# Reading a minibinder interface, side chain by side chain

The target is TagF, a type VI secretion system-associated protein from Rhodobacterales.

Target sequence: MMGFGAFGKMPAVGDFFRLNAPSGFVRAWDDWLQGTMIAVSEALGAGWDAHYMSAPIWRFSLAAGLAGPQPVMGVLMPSVDRVGRRFPLTLMTPLPVTGADELAHFSRETLFGAAETLALEALEDDMTTDRLTTRLAELPAPGSVAETLRDTGDGTLHLVADEDTGVLPTLATRLLSSRYARPSLWTAHVDGREHLIICEGLPSPRHARGFFDLSDPAVPSGAQA

Starting minibinder: MTKKEELKKIIDILMWRTDDKKFFKLIEFSLKEFRKLNKLDPKELGLEKEFEELVKVIEERKR

The predicted pose of the binder on its target:
């Protein structure tokens, strides 16, 4: 049964834990997160703690090879363990291997929403790894997104998508596939605005500052002045 | 950055996050853990009013 897995820390557990993670994911993800947090902490200096603890949940989709051999989708949330040591909680699941499914990131609103809800439940004092395992198994596996695109060869495209998907995710997939070889896609909802970050590969530690330093002008002026 | 400035910074950041109640649990968690780990008391740091305003906005917007 392919369900969601988890890796990282949550307040009810005293150390790192992992549940049902895809092969190769945890090693690659842990390496990337550790390097990222060190570099961003150094860049933000005294402000790091406030930026870490106030970071949003990020939705992500990863091409195959970025965090193990399978493409992956999931959510990344700031967290701590029982004694307050900081490390994010990640909920993740492998994507179908039918090509470019990480580019269907924008078509999976309901599943991302359910994963966000479960990540928030992991903050409850009475959460356990047994309960989390059960809840992770209840999330549906992502299906392949069936999109039909006709390229007539004379510069005309004809896109067909289901009503609940719409044509814009299909168009985005077409454009992104011509620009990126192994992308990672990241979205978060912050202050009524959607943030989108797309990288070739995983973000370098230097570029991952944007996950924590959201100095958007929409932040109340008193907070930033 | 002083302890007062750090607490003010996270209060201000979290205040603009209150327009999406789906994430209020994360906001409340973040504020609680940041204060606990850094032993920051809004009253002692002169930020009781700002802290109480954030809590009030969250309470008013829960539903």
């Amino acid at each position: 049964m392919m369900g969601f897995g988890a890796f990282g820390k949550m307040p009810a557990v005293g150390d790192f834990f992992r549940l049902n993670a895809p092969s190769g994911f945890v090693r690659a993800w842990d390496d990337w997160l550790q390097g990222t947090m060190i570099a961003v902490s150094e860049a933000l200096g005294a402000g790091w703690d406030a930026h870490y603890m106030s970071a949003p949940i990020w939705r992500f989709s990863l091409a195959a090879g970025l965090a193990g051999p399978q493409p992956v989708m999931g959510v990344l949330m700031p967290s701590v363990d029982r004694v307050g040591r900081r490390f994010p909680l990640t909920l993740m699941t492998p994507l179908p291997v039918t090509g470019a499914d990480e580019l269907a990131h924008f078509s999976r609103e309901t599943l991302f929403g359910a994963a966000e809800t479960l990540a928030l439940e992991a903050l409850e004092d009475d959460m356990t790894t047994d309960r989390l395992t059960t809840r992770l198994a209840e999330l549906p596996a992502p299906g392949s997104v069936a999109e039909t695109l006709r390229d007539t060869g004379d510069g005309t495209l004809h896109l067909v998508a289901d009503e609940d998907t719409g044509v814009l995710p299909t168009l985005a997939t077409r454009l992104l596939s011509s620009r990126y070889a192994r992308p990672s896609l990241w979205t978060a909802h912050v202050d009524g605005r959607e943030h989108l970050i797309i990288c070739e590969g995983l973000p370098s530690p230097r570029h991952a500052r944007g996950f924590f330093d959201l100095s958007d002008p929409a932040v109340p002026s008193g907070a930033q002045a | 950055m002083t302890k007062k400035e750090e607490l003010k910074k996270i209060i201000d950041i979290l205040m603009w996050r209150t327009d999406d109640k789906k994430f209020f649990k994360l906001i409340e968690f973040s504020l609680k853990e940041f204060r606990k780990l850094n032993k920051l008391d809004p009253k002692e740091l002169g930020l009781e009013k700002e802290f109480e305003e954030l809590v009030k906005v969250i309470e008013e917007r829960k539903r």

All structures and binding effects described here are computed predictions, not measurements.

## 1. E33D

The binder's Glu33, in helix 2, rests against the target's Met53 and Val80. Taken on its own, E33D is predicted to disfavor binding, and it is dropped. No reliable bound arrangement emerges, perhaps because aspartate keeps the charge but lacks the reach.

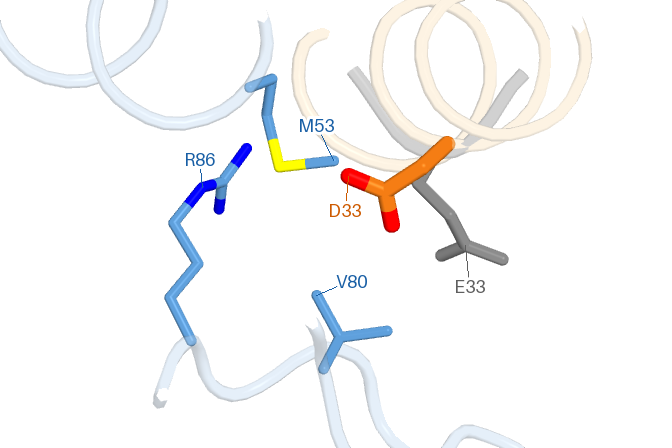
E33D near target Met53, Val80 and Arg86, with the old side chain gray, the new one orange and target residues blue. In every panel, a dashed line is a polar contact in that particular model; the description keeps to bonds found in a majority of the models.

## 2. L37F

One turn along, the binder's Leu37 touches target Gly84. What L37F produces is much tighter predicted binding, and this variant becomes the working design. Phe37 keeps that contact and adds target Arg86, while the binder's Met1, Lys9 and Arg17 also gain contacts. Glycine leaves backbone exposed, which a broad ring probably covers better than leucine does.

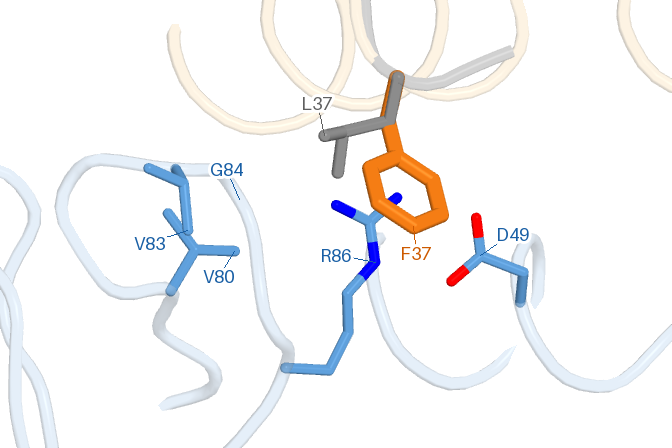
L37F near target Val83, Gly84 and Arg86.

## 3. I10F

In helix 1, the binder's Ile10 sits on target Ala50. Carrying I10F, the binder forms a far weaker predicted interaction than the working design, so isoleucine stays. Phe10 still meets Ala50, but its neighbor Lys9 no longer does. The ring may be too bulky for this close approach.

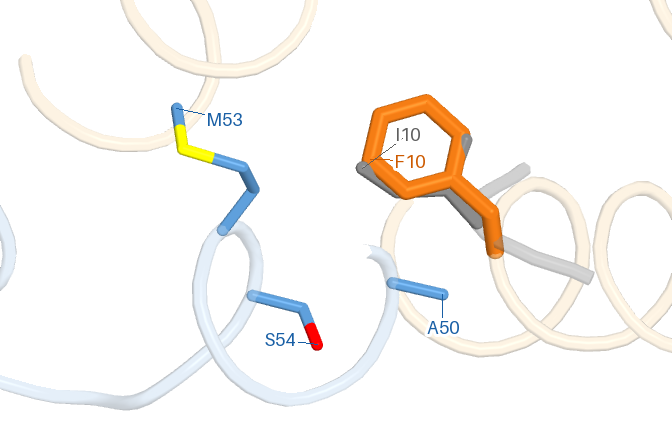
I10F beside target Ala50, Met53 and Ser54.

## 4. W16K/R35I

The binder's Trp16 lies against target Asp191, while its Arg35 has no lasting target contact. Taken together, W16K/R35I is predicted to favor binding, and both edits carry forward. Lys16 still touches Asp191, Ile35 stays off the target, and the binder's Asp19 loses a like-charge encounter with Asp191. Positive charge plausibly suits this acidic spot, though neither edit can be credited alone.

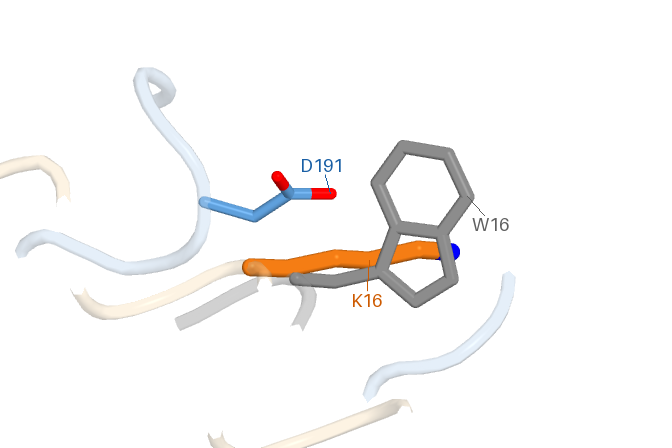
W16K beside target Asp191.

## 5. R17K

The binder's Arg17 hydrogen-bonds to the backbone of target Ser54 and leans on target Val190. What R17K produces is far weaker computed binding, so it is set aside. The variant has no dependable placement on the target. Since the charge is unchanged, arginine's length and hydrogen-bonding geometry probably matter.

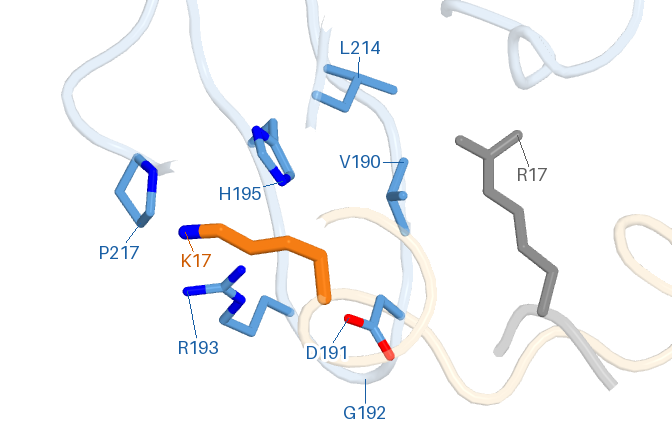
R17K laid onto the earlier design's pose, near target Val190, Asp191 and Gly192.

## 6. K16R

The binder's Lys16 touches target Asp191. With K16R, the predicted interaction roughly matches that of the working design, which keeps lysine. Arg16 adds a salt bridge to Asp191 with no clear benefit, perhaps because lysine already supplies the useful charge.

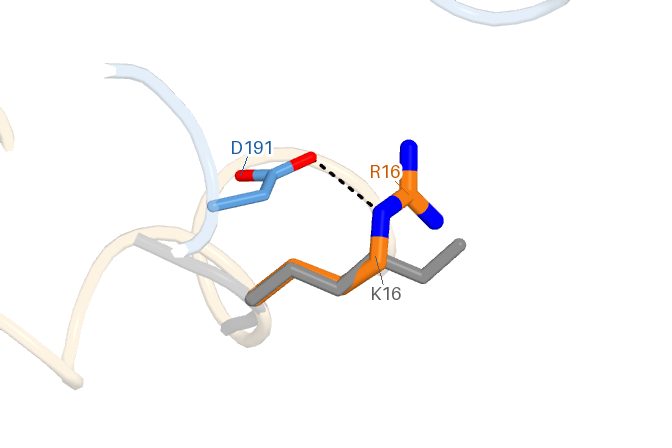
K16R beside target Asp191.

## 7. K16N/K25Q

The binder's Lys16 meets target Asp191, while its Lys25 lies on target Leu120 and forms a salt bridge with Glu124. As a pair, K16N/K25Q is predicted to disfavor binding strongly, and both lysines stay.

Asn16 only grazes Asp191, and Gln25 keeps Leu120 but loses the salt bridge. The binder's Asp19 again comes close to the like charge of Asp191 and loses a hydrogen bond to the backbone of target Gly192. Removing positive charge opposite acidic residues is the likely cost, though each edit's share is unknown.

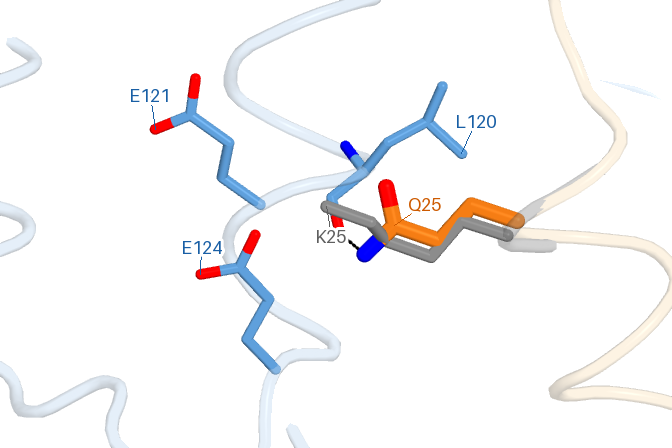
K25Q near target Leu120, Glu121 and Glu124.

## 8. I13L

The binder's Ile13, in helix 1, contacts target Ser54. I13L produces tighter predicted binding and joins the working design. Leu13 reaches target Ala50 and His51 as well as Ser54, and the binder's Lys16 gains a backbone-to-backbone hydrogen bond with target Asp191. Leucine branches farther from the backbone than isoleucine, which may spread the same bulk better across this surface.

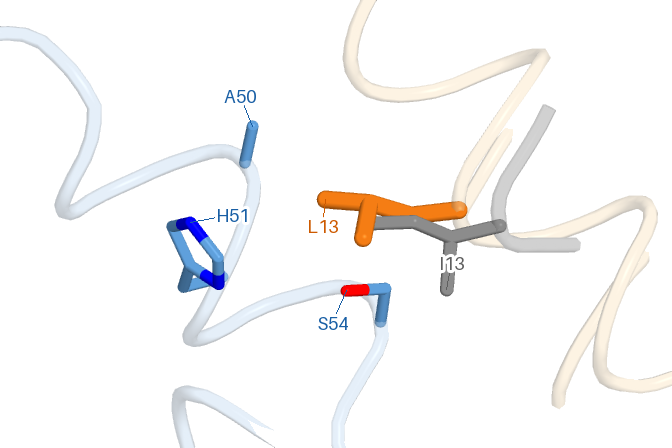
I13L beside target Ala50, His51 and Ser54.

## 9. F37W/N38T

The binder's Phe37 covers target Gly84 and Arg86, and its Asn38 hydrogen-bonds to target Asp49. Carrying F37W/N38T, the binder forms a weaker modelled interaction than the working design, so neither edit is kept.

Trp37 trades Arg86 for target Val83, Thr38 hardly reaches Asp49, and the binder's Glu33 loses a salt bridge with Arg86. The larger ring, the missing hydrogen bond or both could be responsible.

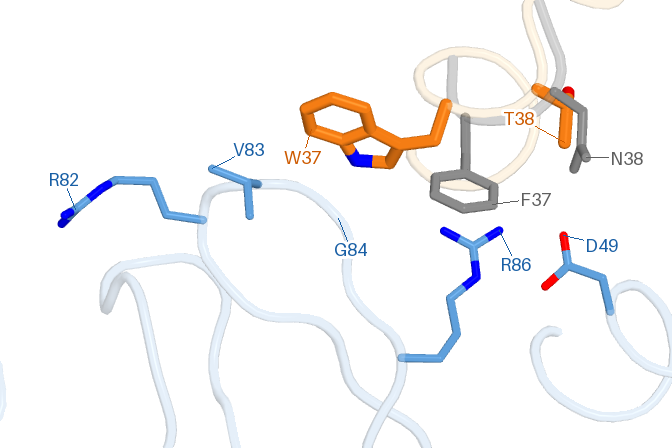
F37W/N38T near target Asp49, Val83, Gly84 and Arg86.

## 10. R17V

This edit shortens the binder's Arg17, which spans target Ser54 and Val190. By itself, R17V is predicted to disfavor binding, and arginine stays. Val17 makes no sustained target contact, and contacts shift near the start of helix 1. Lost reach again seems likely, though the contacts do not explain why valine costs less than lysine did.

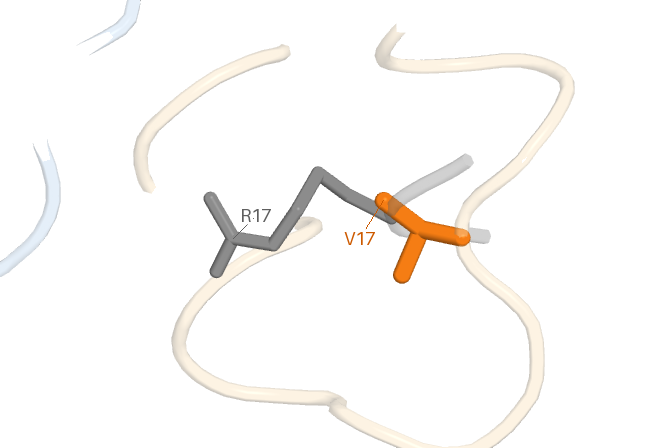
R17V, with the old binder laid onto the new pose and no target residue close enough to draw.

## 11. I10R

The binder's Ile10 now touches target Ala50 and Met53. What I10R produces is much weaker predicted binding, and it is discarded. No trustworthy complex emerges. A long, charged side chain probably fits this nonpolar patch poorly, and both phenylalanine and arginine point to limited room.

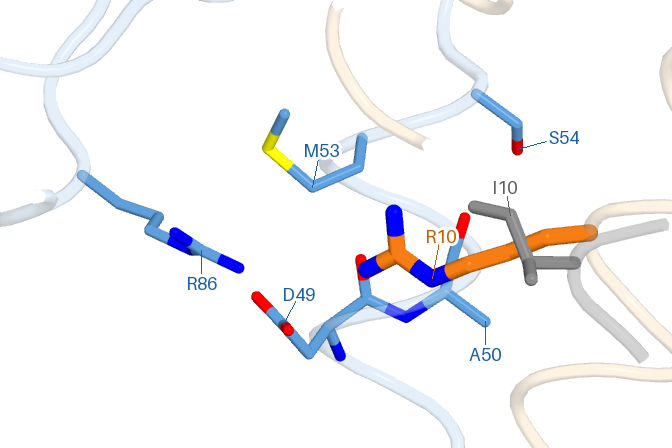
I10R laid onto the earlier design's pose, near target Asp49, Ala50 and Met53.

## 12. K9Y/F23L

The binder's Lys9 runs along target Gly47, Ala50 and His51, hydrogen-bonding to the histidine. In the binder's loop, Phe23 touches target Ile57, Glu116 and Leu120. With K9Y/F23L, the predicted interaction is far weaker than that of the working design, which stands.

Tyr9 loses Gly47 and the hydrogen bond, Leu23 touches only target Pro56, and the binder's Leu13 slips off Ala50 and His51. Tyrosine may disturb how helix 1 sits, but the two effects cannot be separated.

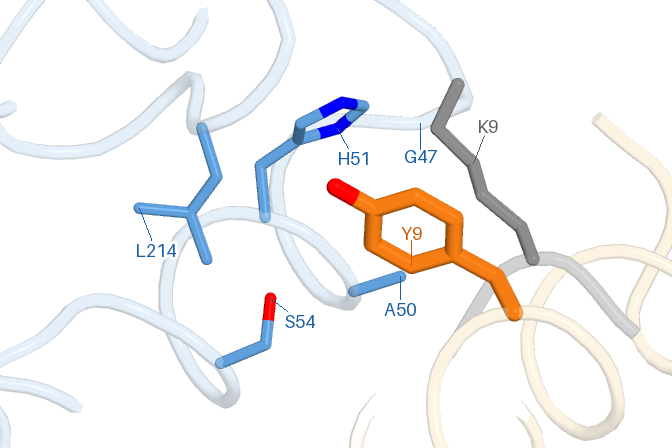
K9Y near target Gly47, Ala50 and His51.

## 13. L26R/F29L

The binder's Leu26 nestles against target Met77, Pro78 and Leu123, and its Phe29 against target Pro11, Val80 and Leu123. Taken together, L26R/F29L is predicted to disfavor binding heavily, and the pair is dropped. The variant cannot be placed with confidence. Burying a charge in this hydrophobic patch while shrinking a neighbor is probably costly, though either edit might dominate.

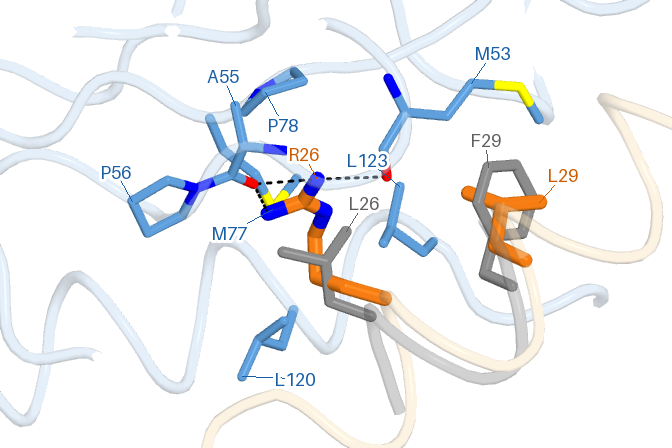
L26R/F29L laid onto the earlier design's pose, near target Met77, Pro78 and Leu123.

## 14. E33Q/F34L

The binder's Glu33 touches target Met53 and Val80 and pairs with Arg86, while its Phe34 covers target Asp49, Ala50 and Met53. E33Q/F34L produces far weaker computed binding and is not kept. Gln33 preserves the packing but loses the salt bridge, and Leu34 retains only Met53. Lost charge and reduced coverage may both contribute.

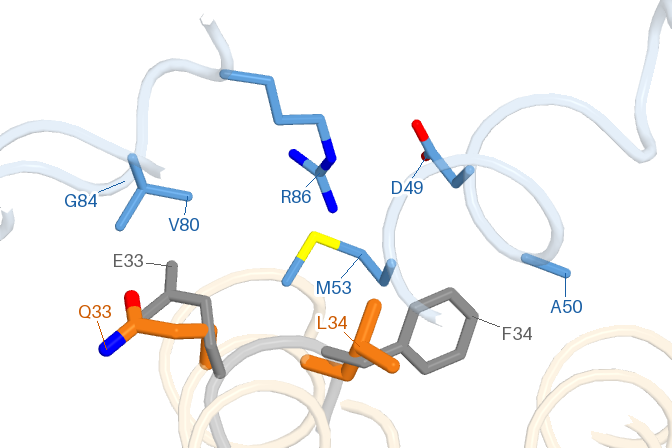
E33Q/F34L near target Asp49, Ala50, Met53, Val80 and Arg86.

## 15. K16R

With Leu13 in place, the binder's Lys16 both touches target Asp191 and shares a backbone hydrogen bond with it. Carrying K16R, the binder forms a predicted interaction about as strong as the working design's, so lysine remains. Arg16 keeps these contacts and again adds a salt bridge, suggesting that either positive side chain serves.

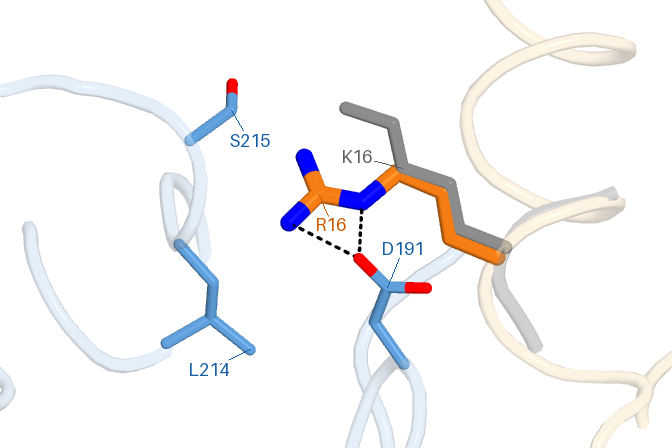
K16R near target Asp191, Leu214 and Ser215.

## 16. F34D

The binder's Phe34 lies across target Asp49, Ala50 and Met53. Taken on its own, F34D is predicted to disfavor binding strongly, and the ring stays. Asp34 touches only Met53, and the binder's Asn38 loses its hydrogen bond to Asp49. The edit probably sacrifices nonpolar coverage while bringing negative charge toward an acidic residue.

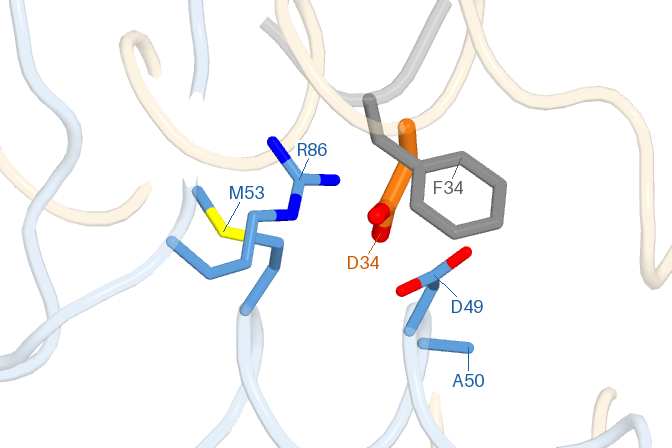
F34D beside target Asp49, Ala50 and Met53.

## 17. F23Q

The binder's Phe23 rests on target Ile57, Glu116 and Leu120. What F23Q produces is essentially unaltered predicted binding, and the working design keeps phenylalanine. Gln23 touches Ile57 and hydrogen-bonds to its backbone, while the binder's Lys22 loses its bonds to target Gly113 and Glu116. The new hydrogen bond may offset those losses.

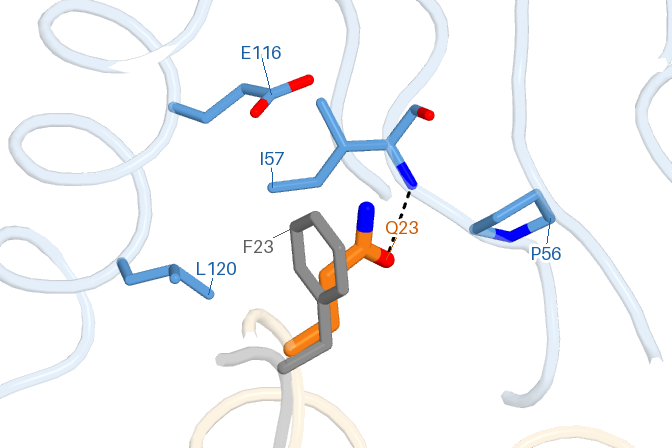
F23Q near target Pro56, Ile57, Glu116 and Leu120.

## What TagF wants from a binder

The best design overall carries I13L/W16K/R35I/L37F. It has a confidently modelled interface and is predicted to bind far better than the starting minibinder.

Final sequence: MTKKEELKKIIDLLMKRTDDKKFFKLIEFSLKEFIKFNKLDPKELGLEKEFEELVKVIEERKR

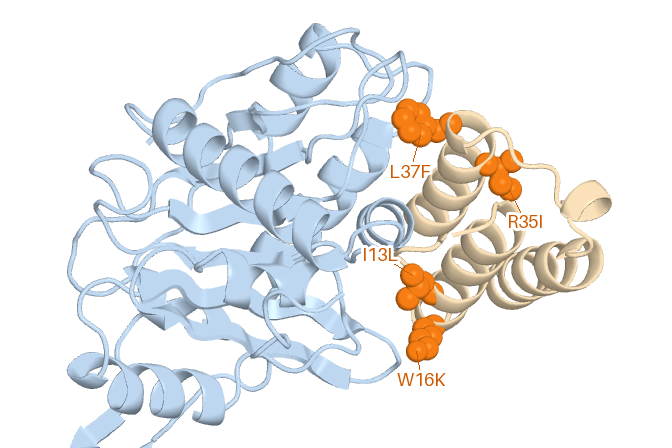
The final complex, with the target pale blue, the binder pale orange and side chains that differ from the start as orange spheres.

On binder helix 1, the predictions favor medium-sized aliphatic side chains against the target's Ala50 to Ser54 stretch: isoleucine at position 10 and leucine at 13. Position 17 prefers arginine, which reaches the backbone of target Ser54.

On helix 2, they favor phenylalanine at 34, over target Ala50 and Met53, and at 37, over target Gly84 and Arg86. Paired edits also support keeping the binder's hydrophobic Leu26 and Phe29.

Around this core, the predictions favor complementary polar groups, although the evidence comes mostly from pairs. That means lysine or arginine at binder position 16 facing target Asp191, Lys25 facing target Glu124, and Glu33 facing target Arg86. The binder's Lys9 and Asn38 supply hydrogen bonds to target His51 and Asp49. Loop position 23 accepts phenylalanine or glutamine.

The predictions argue against an aromatic ring or a long charged side chain at binder position 10, shorter side chains at 17 or 33, and an acid at 34.